Designing a minibinder for a bacterial acylphosphatase

The target is a bacterial acylphosphatase, a small enzyme that hydrolyzes acyl phosphates. The site combines the face of a helix with neighboring loops, one of them rich in glycine.

Target sequence: MSNVCIIAWVYGRVQGVGFHYTTQHEAQRLGLTGYAKNMDDGSVEVVACGDAAQVEKLIKWLKEGGPRSARVDKILTEPHSPRETLTGFSIRY

Starting binder, 63 residues: SDQGMNAGDLYYTFEYLAERGTPEDRRDFRRMARPAVARLARELPPGSPDAALLREVRRKYLQ

Folding the sequences together gives this model.
Amino acid sequence: MSNVCIIAWVYGRVQGVGFHYTTQHEAQRLGLTGYAKNMDDGSVEVVACGDAAQVEKLIKWLKEGGPRSARVDKILTEPHSPRETLTGFSIRY
Amino acid sequence: SDQGMNAGDLYYTFEYLAERGTPEDRRDFRRMARPAVARLARELPPGSPDAALLREVRRKYLQ
Repeated sequence: MSNVCIIAWVYGRVQGVGFHYTTQHEAQRLGLTGYAKNMDDGSVEVVACGDAAQVEKLIKWLKEGGPRSARVDKILTEPHSPRETLTGFSIRY
Repeated sequence: SDQGMNAGDLYYTFEYLAERGTPEDRRDFRRMARPAVARLARELPPGSPDAALLREVRRKYLQ
């Protein structure tokens, strides 16, 4: 069991289509903490922390296109070290 | 910019939850969504695409 954090930037038609709420729902189902935040360039920044296998499942779901309403064109991921304690999975604007 | 919940977010989240959510998920989102629906009903131009989406949200999910 390992606890990891990943930051991802998801590009495509991903704002205004329910993407961050559905991402929150998927992350909560997987027991992950973090957030989804709309960025000014139209992308969504996703931070996900928790069990490594479950973080990988969330990233895979995003890579596969997320909800049907979205179109994911590209995703960039990096290891992440949050400066704050993340106690849930929030939506940030 | 501040991108509070818009009509697309409401419509597509309800659509997602109808397929993939639990009854509790749908109830919780419905409760959270009502203030946003009221705000958007006041703010959206009547003929806009977002006003049409909001009408669909009300018809399908907020009976």

All structures and binding effects described here are predicted by computation, and none has been measured.

At the start, the binder's first helix sets Asp9 and Tyr12 against the target loops, and Thr13, Tyr16 and Leu17 against the target helix. Its second helix adds contacts with target Tyr21 and His25. Each variant is made from and compared with the baseline, the best design so far.

Variant 1. What does Gln3His do in the binder's N-terminal loop?

Result: Predicted affinity is about the same, and the baseline stays. Glutamine only grazes target Tyr93, whereas histidine rests against it and hydrogen bonds to target Asp40. Contacts so near a chain end may be too mobile to add much.

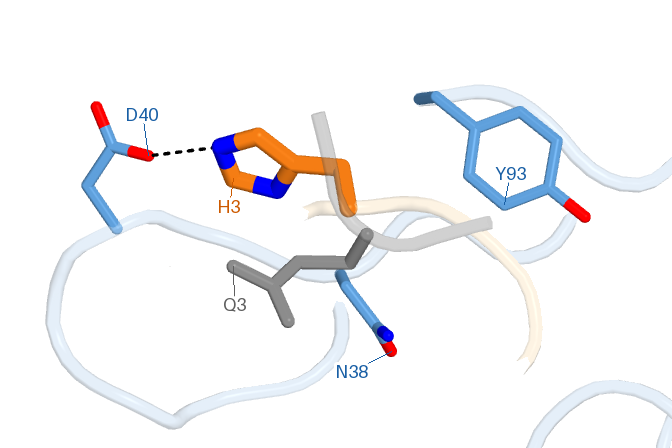
Gln3His near target Asn38, Asp40 and Tyr93, with the old side chain gray, the new one orange and target residues blue. Each close-up shows one of several predicted models, with close polar atoms joined by dashes; the discussion ignores those that don't recur across predictions.

Variant 2. What happens when Tyr16Phe removes a hydroxyl from the binder's first helix?

Result: Predicted affinity holds steady, and tyrosine is retained. Hydrogen bonds to target His25 and Glu26 disappear, but the ring still lies against target Thr22 and His25 and now also against Glu26. This suggests that the ring matters more than its hydroxyl.

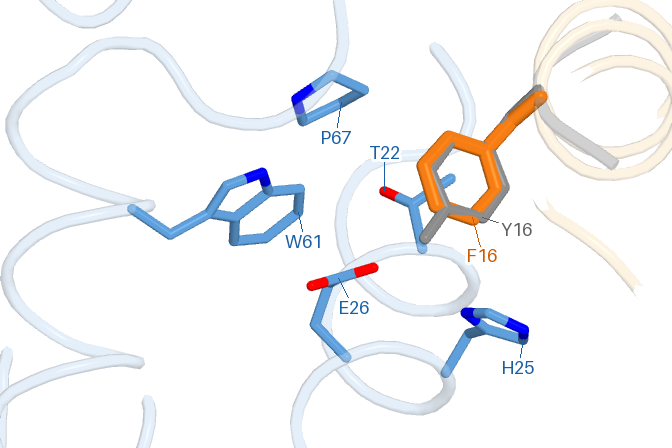
Tyr16Phe with target Thr22, His25, Glu26, Trp61 and Pro67.

Variant 3. How does Asp28Arg, a charge reversal in the binder's second helix, fare?

Result: Predicted affinity increases, and Arg28 joins the baseline. Neither side chain has a lasting target contact. Elsewhere, binder Asp9 gains packing with target Tyr21, while binder Tyr16 settles against target Glu26 and Trp61 and loses its hydrogen bond to target His25. The benefit may be indirect, through charge or a shift in seating.

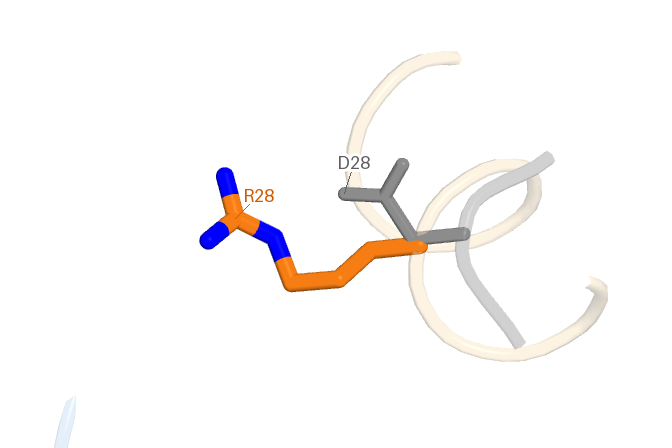
Asp28Arg, with no target residue near enough to draw.

Variant 4. What follows from pairing Met5Glu in the binder's N-terminal loop with Asp9Lys in its first helix?

Result: Predicted affinity decreases sharply, and both mutations are dropped. In the baseline, Met5 leans on target Tyr21, and Asp9 hydrogen bonds to the backbone of target Val17 and Gly18. The variant cannot be placed reliably. Lysine's side chain cannot accept hydrogen bonds, and glutamate puts charge at a nonpolar contact, so either could be responsible.

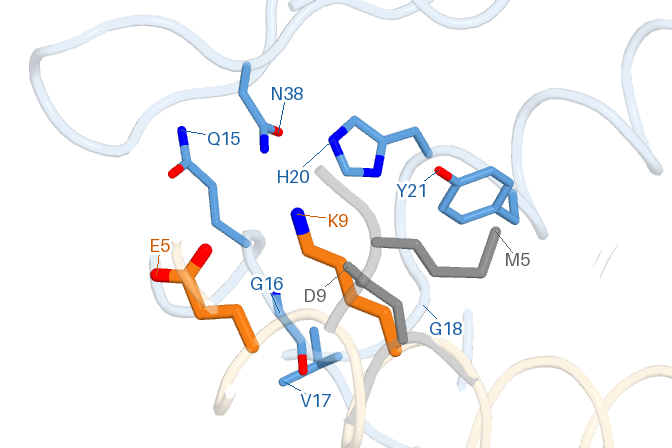
Asp9Lys and Met5Glu laid onto the earlier pose, near target Gly16, Val17, Gly18 and Tyr21.

Variant 5. Does a nonpolar side chain, Gln3Leu, suit the binder's N-terminal loop?

Result: Predicted affinity decreases, so Gln3 stays. Leucine packs more closely against target Tyr93 and adds a backbone hydrogen bond to it. Binder Asp9 and Tyr16 each gain a hydrogen bond but lose the packing acquired in variant 3, which may outweigh the gains.

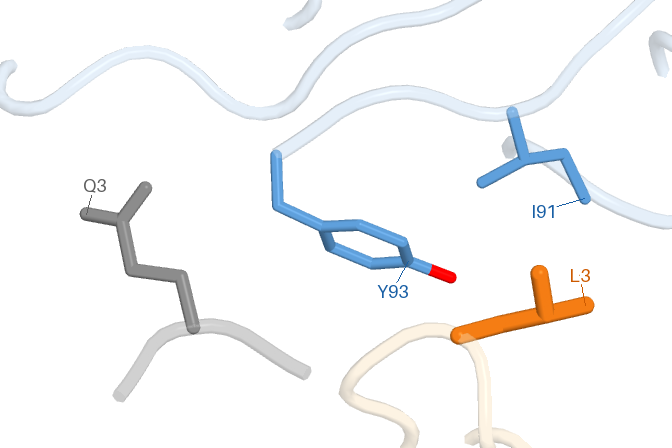
Gln3Leu near target Ile91 and Tyr93, with the old binder laid onto the new pose.

Variant 6. What if Gln3Leu comes with Gly8Ile in the binder's first helix?

Result: There is a large decrease in predicted affinity, and the baseline stands. Binder Gln3 only brushes target Tyr93, as Gly8 does the target's Gly16 to Gly18 loop, and the variant has no dependable pose. Since Gln3Leu alone costs less, isoleucine probably adds to the loss, perhaps because a branched, nonpolar group fits poorly beside that loop.

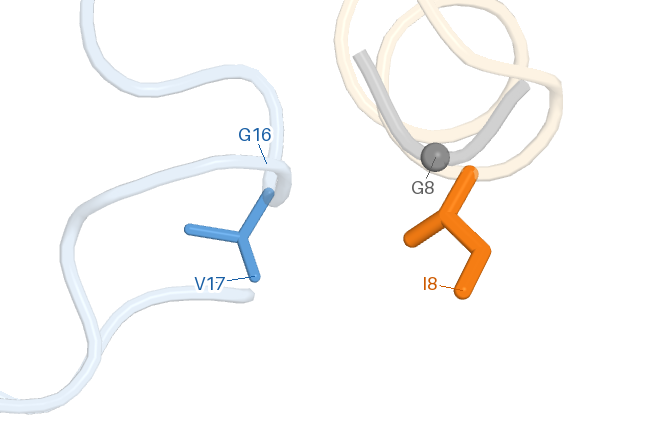
Gly8Ile beside target Gly16 and Val17.

Variant 7. How does the binder respond to Asp9Ser, a smaller, neutral side chain in its first helix?

Result: Predicted affinity decreases steeply, and Asp9 is kept. No trustworthy pose emerges. Aspartate's carboxylate suits the backbone NH groups of target Val17 and Gly18, much as a phosphate would, and a lone hydroxyl probably cannot replace it.

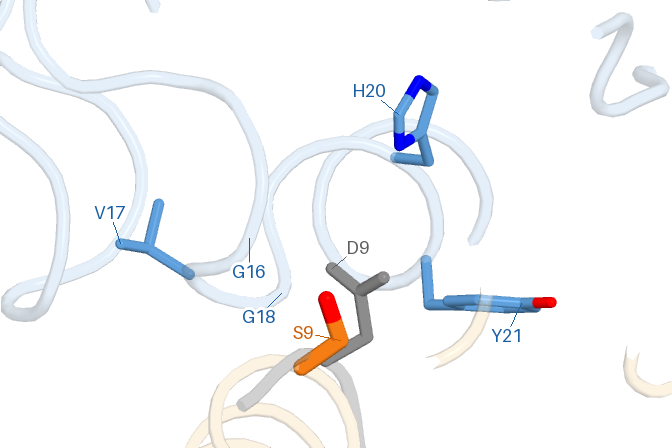
Asp9Ser with target Gly16, Val17, Gly18, His20 and Tyr21.

Variant 8. What about Asp9Glu, which keeps the charge and adds one methylene?

Result: Again predicted affinity decreases greatly, leaving the baseline unchanged and the variant's placement uncertain. Glutamate presumably overshoots the target backbone groups that aspartate reaches. Together with serine, it suggests that both length and charge matter here.

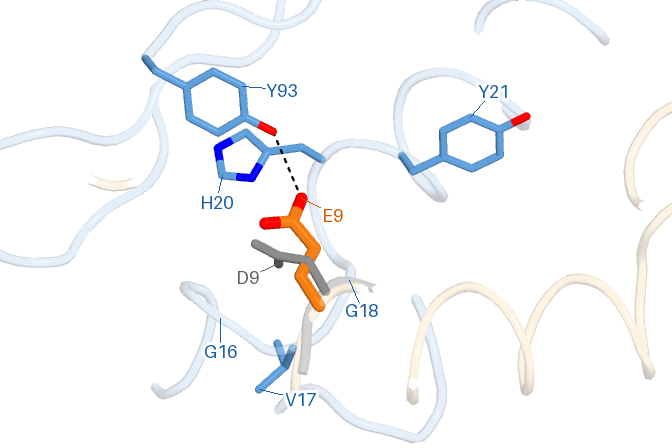
Asp9Glu with target Gly16, Val17, Gly18, His20, Tyr21 and Tyr93.

Variant 9. What comes of combining Thr13Tyr in the binder's first helix with Asp25Ser in its second?

Result: The pair decreases predicted affinity and is set aside. Tyrosine extends threonine's contact with target Tyr21 to target Thr22 and His25, while serine nearly loses aspartate's contact with His25. Binder Tyr16 regains its hydrogen bond to His25 but loses packing with target Glu26, Trp61 and Pro67. The new ring may displace Tyr16, though neither mutation is tested alone.

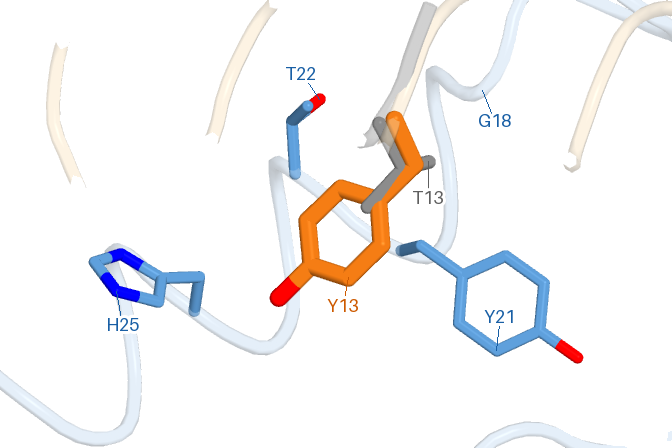
Thr13Tyr with target Gly18, Tyr21, Thr22 and His25.

Variant 10. What is the effect of Tyr12Asp in the binder's first helix?

Result: Predicted affinity decreases by a wide margin, so Tyr12 remains. Its ring covers target Val17 and Ser69, whereas the variant finds no convincing pose. A short, charged group is probably a poor partner for valine's nonpolar surface.

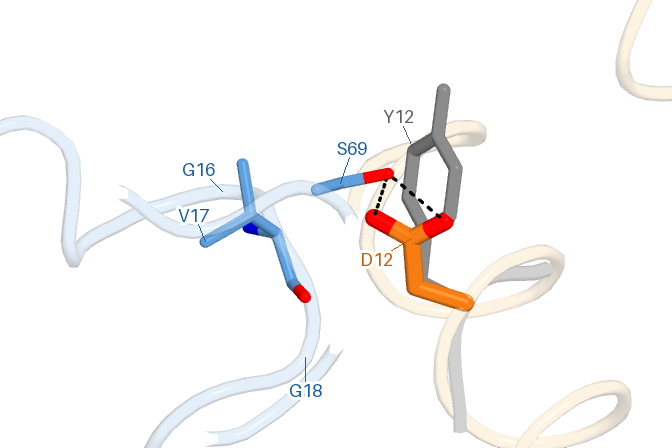
Tyr12Asp with target Gly16, Val17, Gly18 and Ser69.

Variant 11. How does Gln3Glu, a negative charge in the binder's N-terminal loop, compare?

Result: Predicted affinity is essentially unchanged, and the mutation is not adopted. Glutamate turns a glancing contact with target Tyr93 into packing and a backbone hydrogen bond. Once more, closer contact there brings no evident benefit.

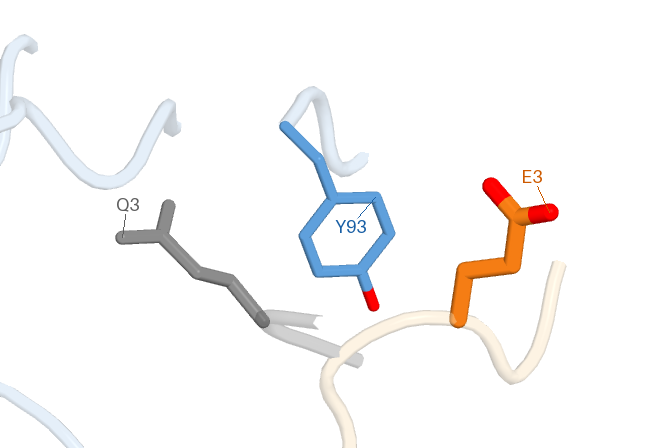
Gln3Glu beside target Tyr93, with the old binder laid onto the new pose.

Variant 12. What does Gly8Glu do in the binder's first helix?

Result: It increases predicted affinity, and Glu8 is carried forward. Like glycine, it only skims the target's Gly16 to Gly18 loop, so local contacts do not explain the gain. Glutamate may steady the helix while tolerating solvent better than isoleucine. Farther away, binder Tyr16 gains a hydrogen bond to target Trp61.

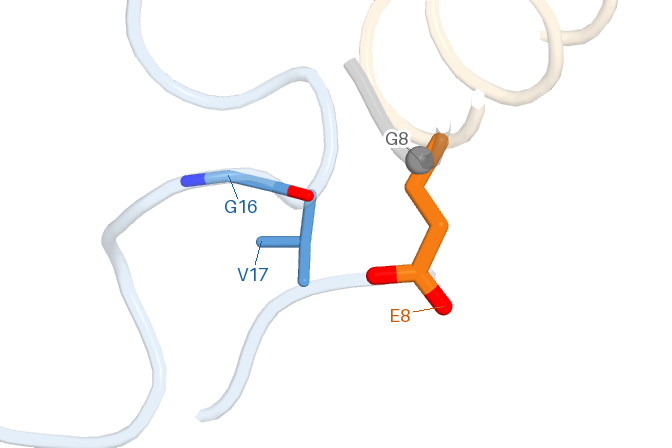
Gly8Glu beside target Gly16 and Val17.

Variant 13. With binder Glu8 in place, how does Gln3His fare?

Result: Predicted affinity stays level, and the baseline keeps Gln3. A faint contact with target Tyr93 becomes a backbone hydrogen bond, which apparently adds little.

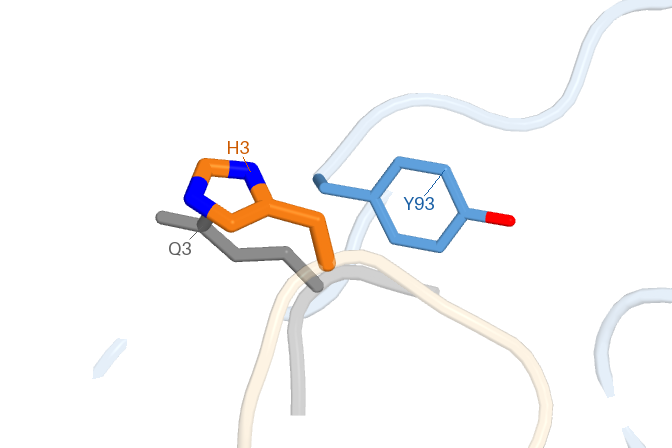
Gln3His beside target Tyr93.

Variant 14. What if Gln3His is joined by Asn6Thr in the same binder loop?

Result: Predicted affinity increases, and both mutations enter the baseline. His3 rests on target Tyr93. Thr6 hydrogen bonds to the backbone of target Gly16, which asparagine hardly reaches, and binder Glu8 gains a salt bridge with target Arg13. Because Gln3His alone is neutral, threonine probably makes the difference, by itself or with histidine, perhaps by anchoring the loop.

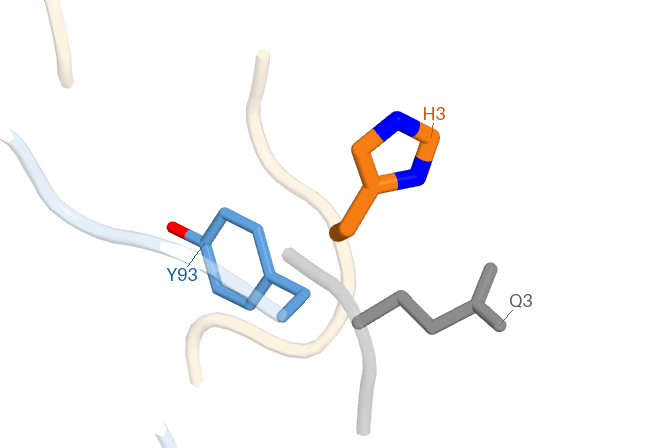
Gln3His, one of the paired mutations, beside target Tyr93.

Variant 15. How does an aromatic ring, Met5Phe, affect the binder's N-terminal loop?

Result: A large decrease in predicted affinity leaves Met5 in place. Methionine lies against target Tyr21, and no reliable pose is found with phenylalanine. A flexible chain may adapt to a space that a rigid ring cannot.

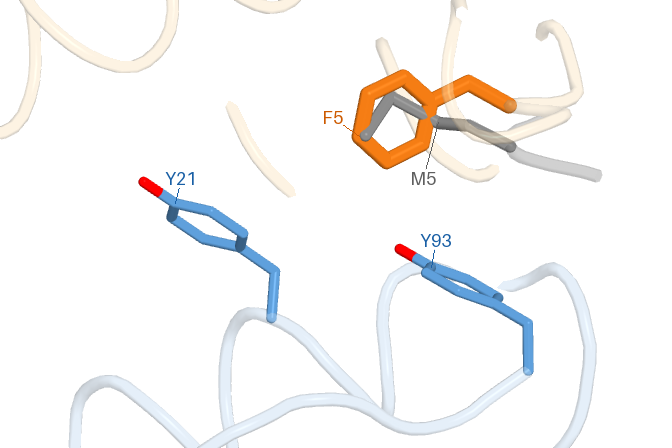
Met5Phe with target Tyr21 and Tyr93.

Variant 16. What happens with Asp25Tyr in the binder's second helix?

Result: Predicted affinity increases greatly, and Tyr25 is kept. Aspartate contacts only target His25, while tyrosine lies along target Gln24 and His25 and hydrogen bonds to Gln24 and the backbone of target Tyr21. Its ring and hydroxyl seem well matched to this partly polar helix face. Hydrogen bonds also appear from binder Arg28 to target Gln28, from the backbone of binder Thr22 to target His25, and between the backbones of binder Asp9 and target Gly16.

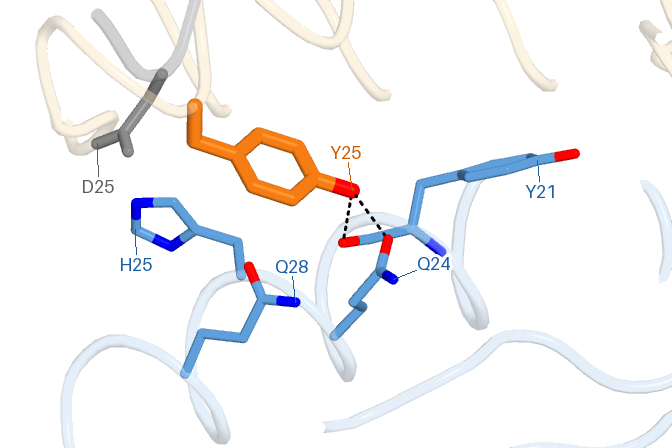
Asp25Tyr with target Tyr21, Gln24, His25 and Gln28.

The best design overall carries Gln3His, Asn6Thr, Gly8Glu, Asp25Tyr and Asp28Arg. Its predicted affinity is far above that of the starting binder, and its interface is modelled with confidence.

Final sequence: SDHGMTAEDLYYTFEYLAERGTPEYRRRFRRMARPAVARLARELPPGSPDAALLREVRRKYLQ

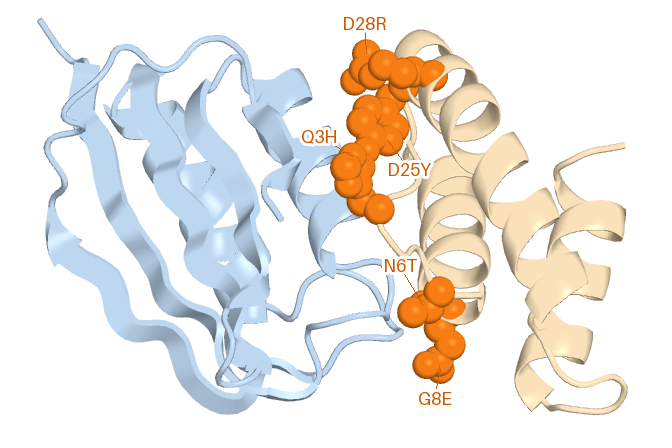
The final complex, with the target pale blue, the binder pale orange and side chains that differ from the start as orange spheres.

At the target's glycine-rich loop, the predictions favor aspartate at binder position 9, supported by threonine at 6, glutamate at 8 near target Arg13, and tyrosine at 12 over target Ser69. Along the target helix, they favor flexible methionine at binder position 5, an aromatic ring at 16, arginine at 28 and especially tyrosine at 25, which both packs and hydrogen bonds. Binder Thr13, Phe29 and Met32 complete the packing around target Tyr21.

The predictions disfavor replacing binder Asp9, even with glutamate, or placing aspartate at 12, phenylalanine at 5, leucine at 3 and probably isoleucine at 8. They also count against pairing Thr13Tyr with Asp25Ser. Extra contact with target Tyr93 alone brings no gain in predicted affinity.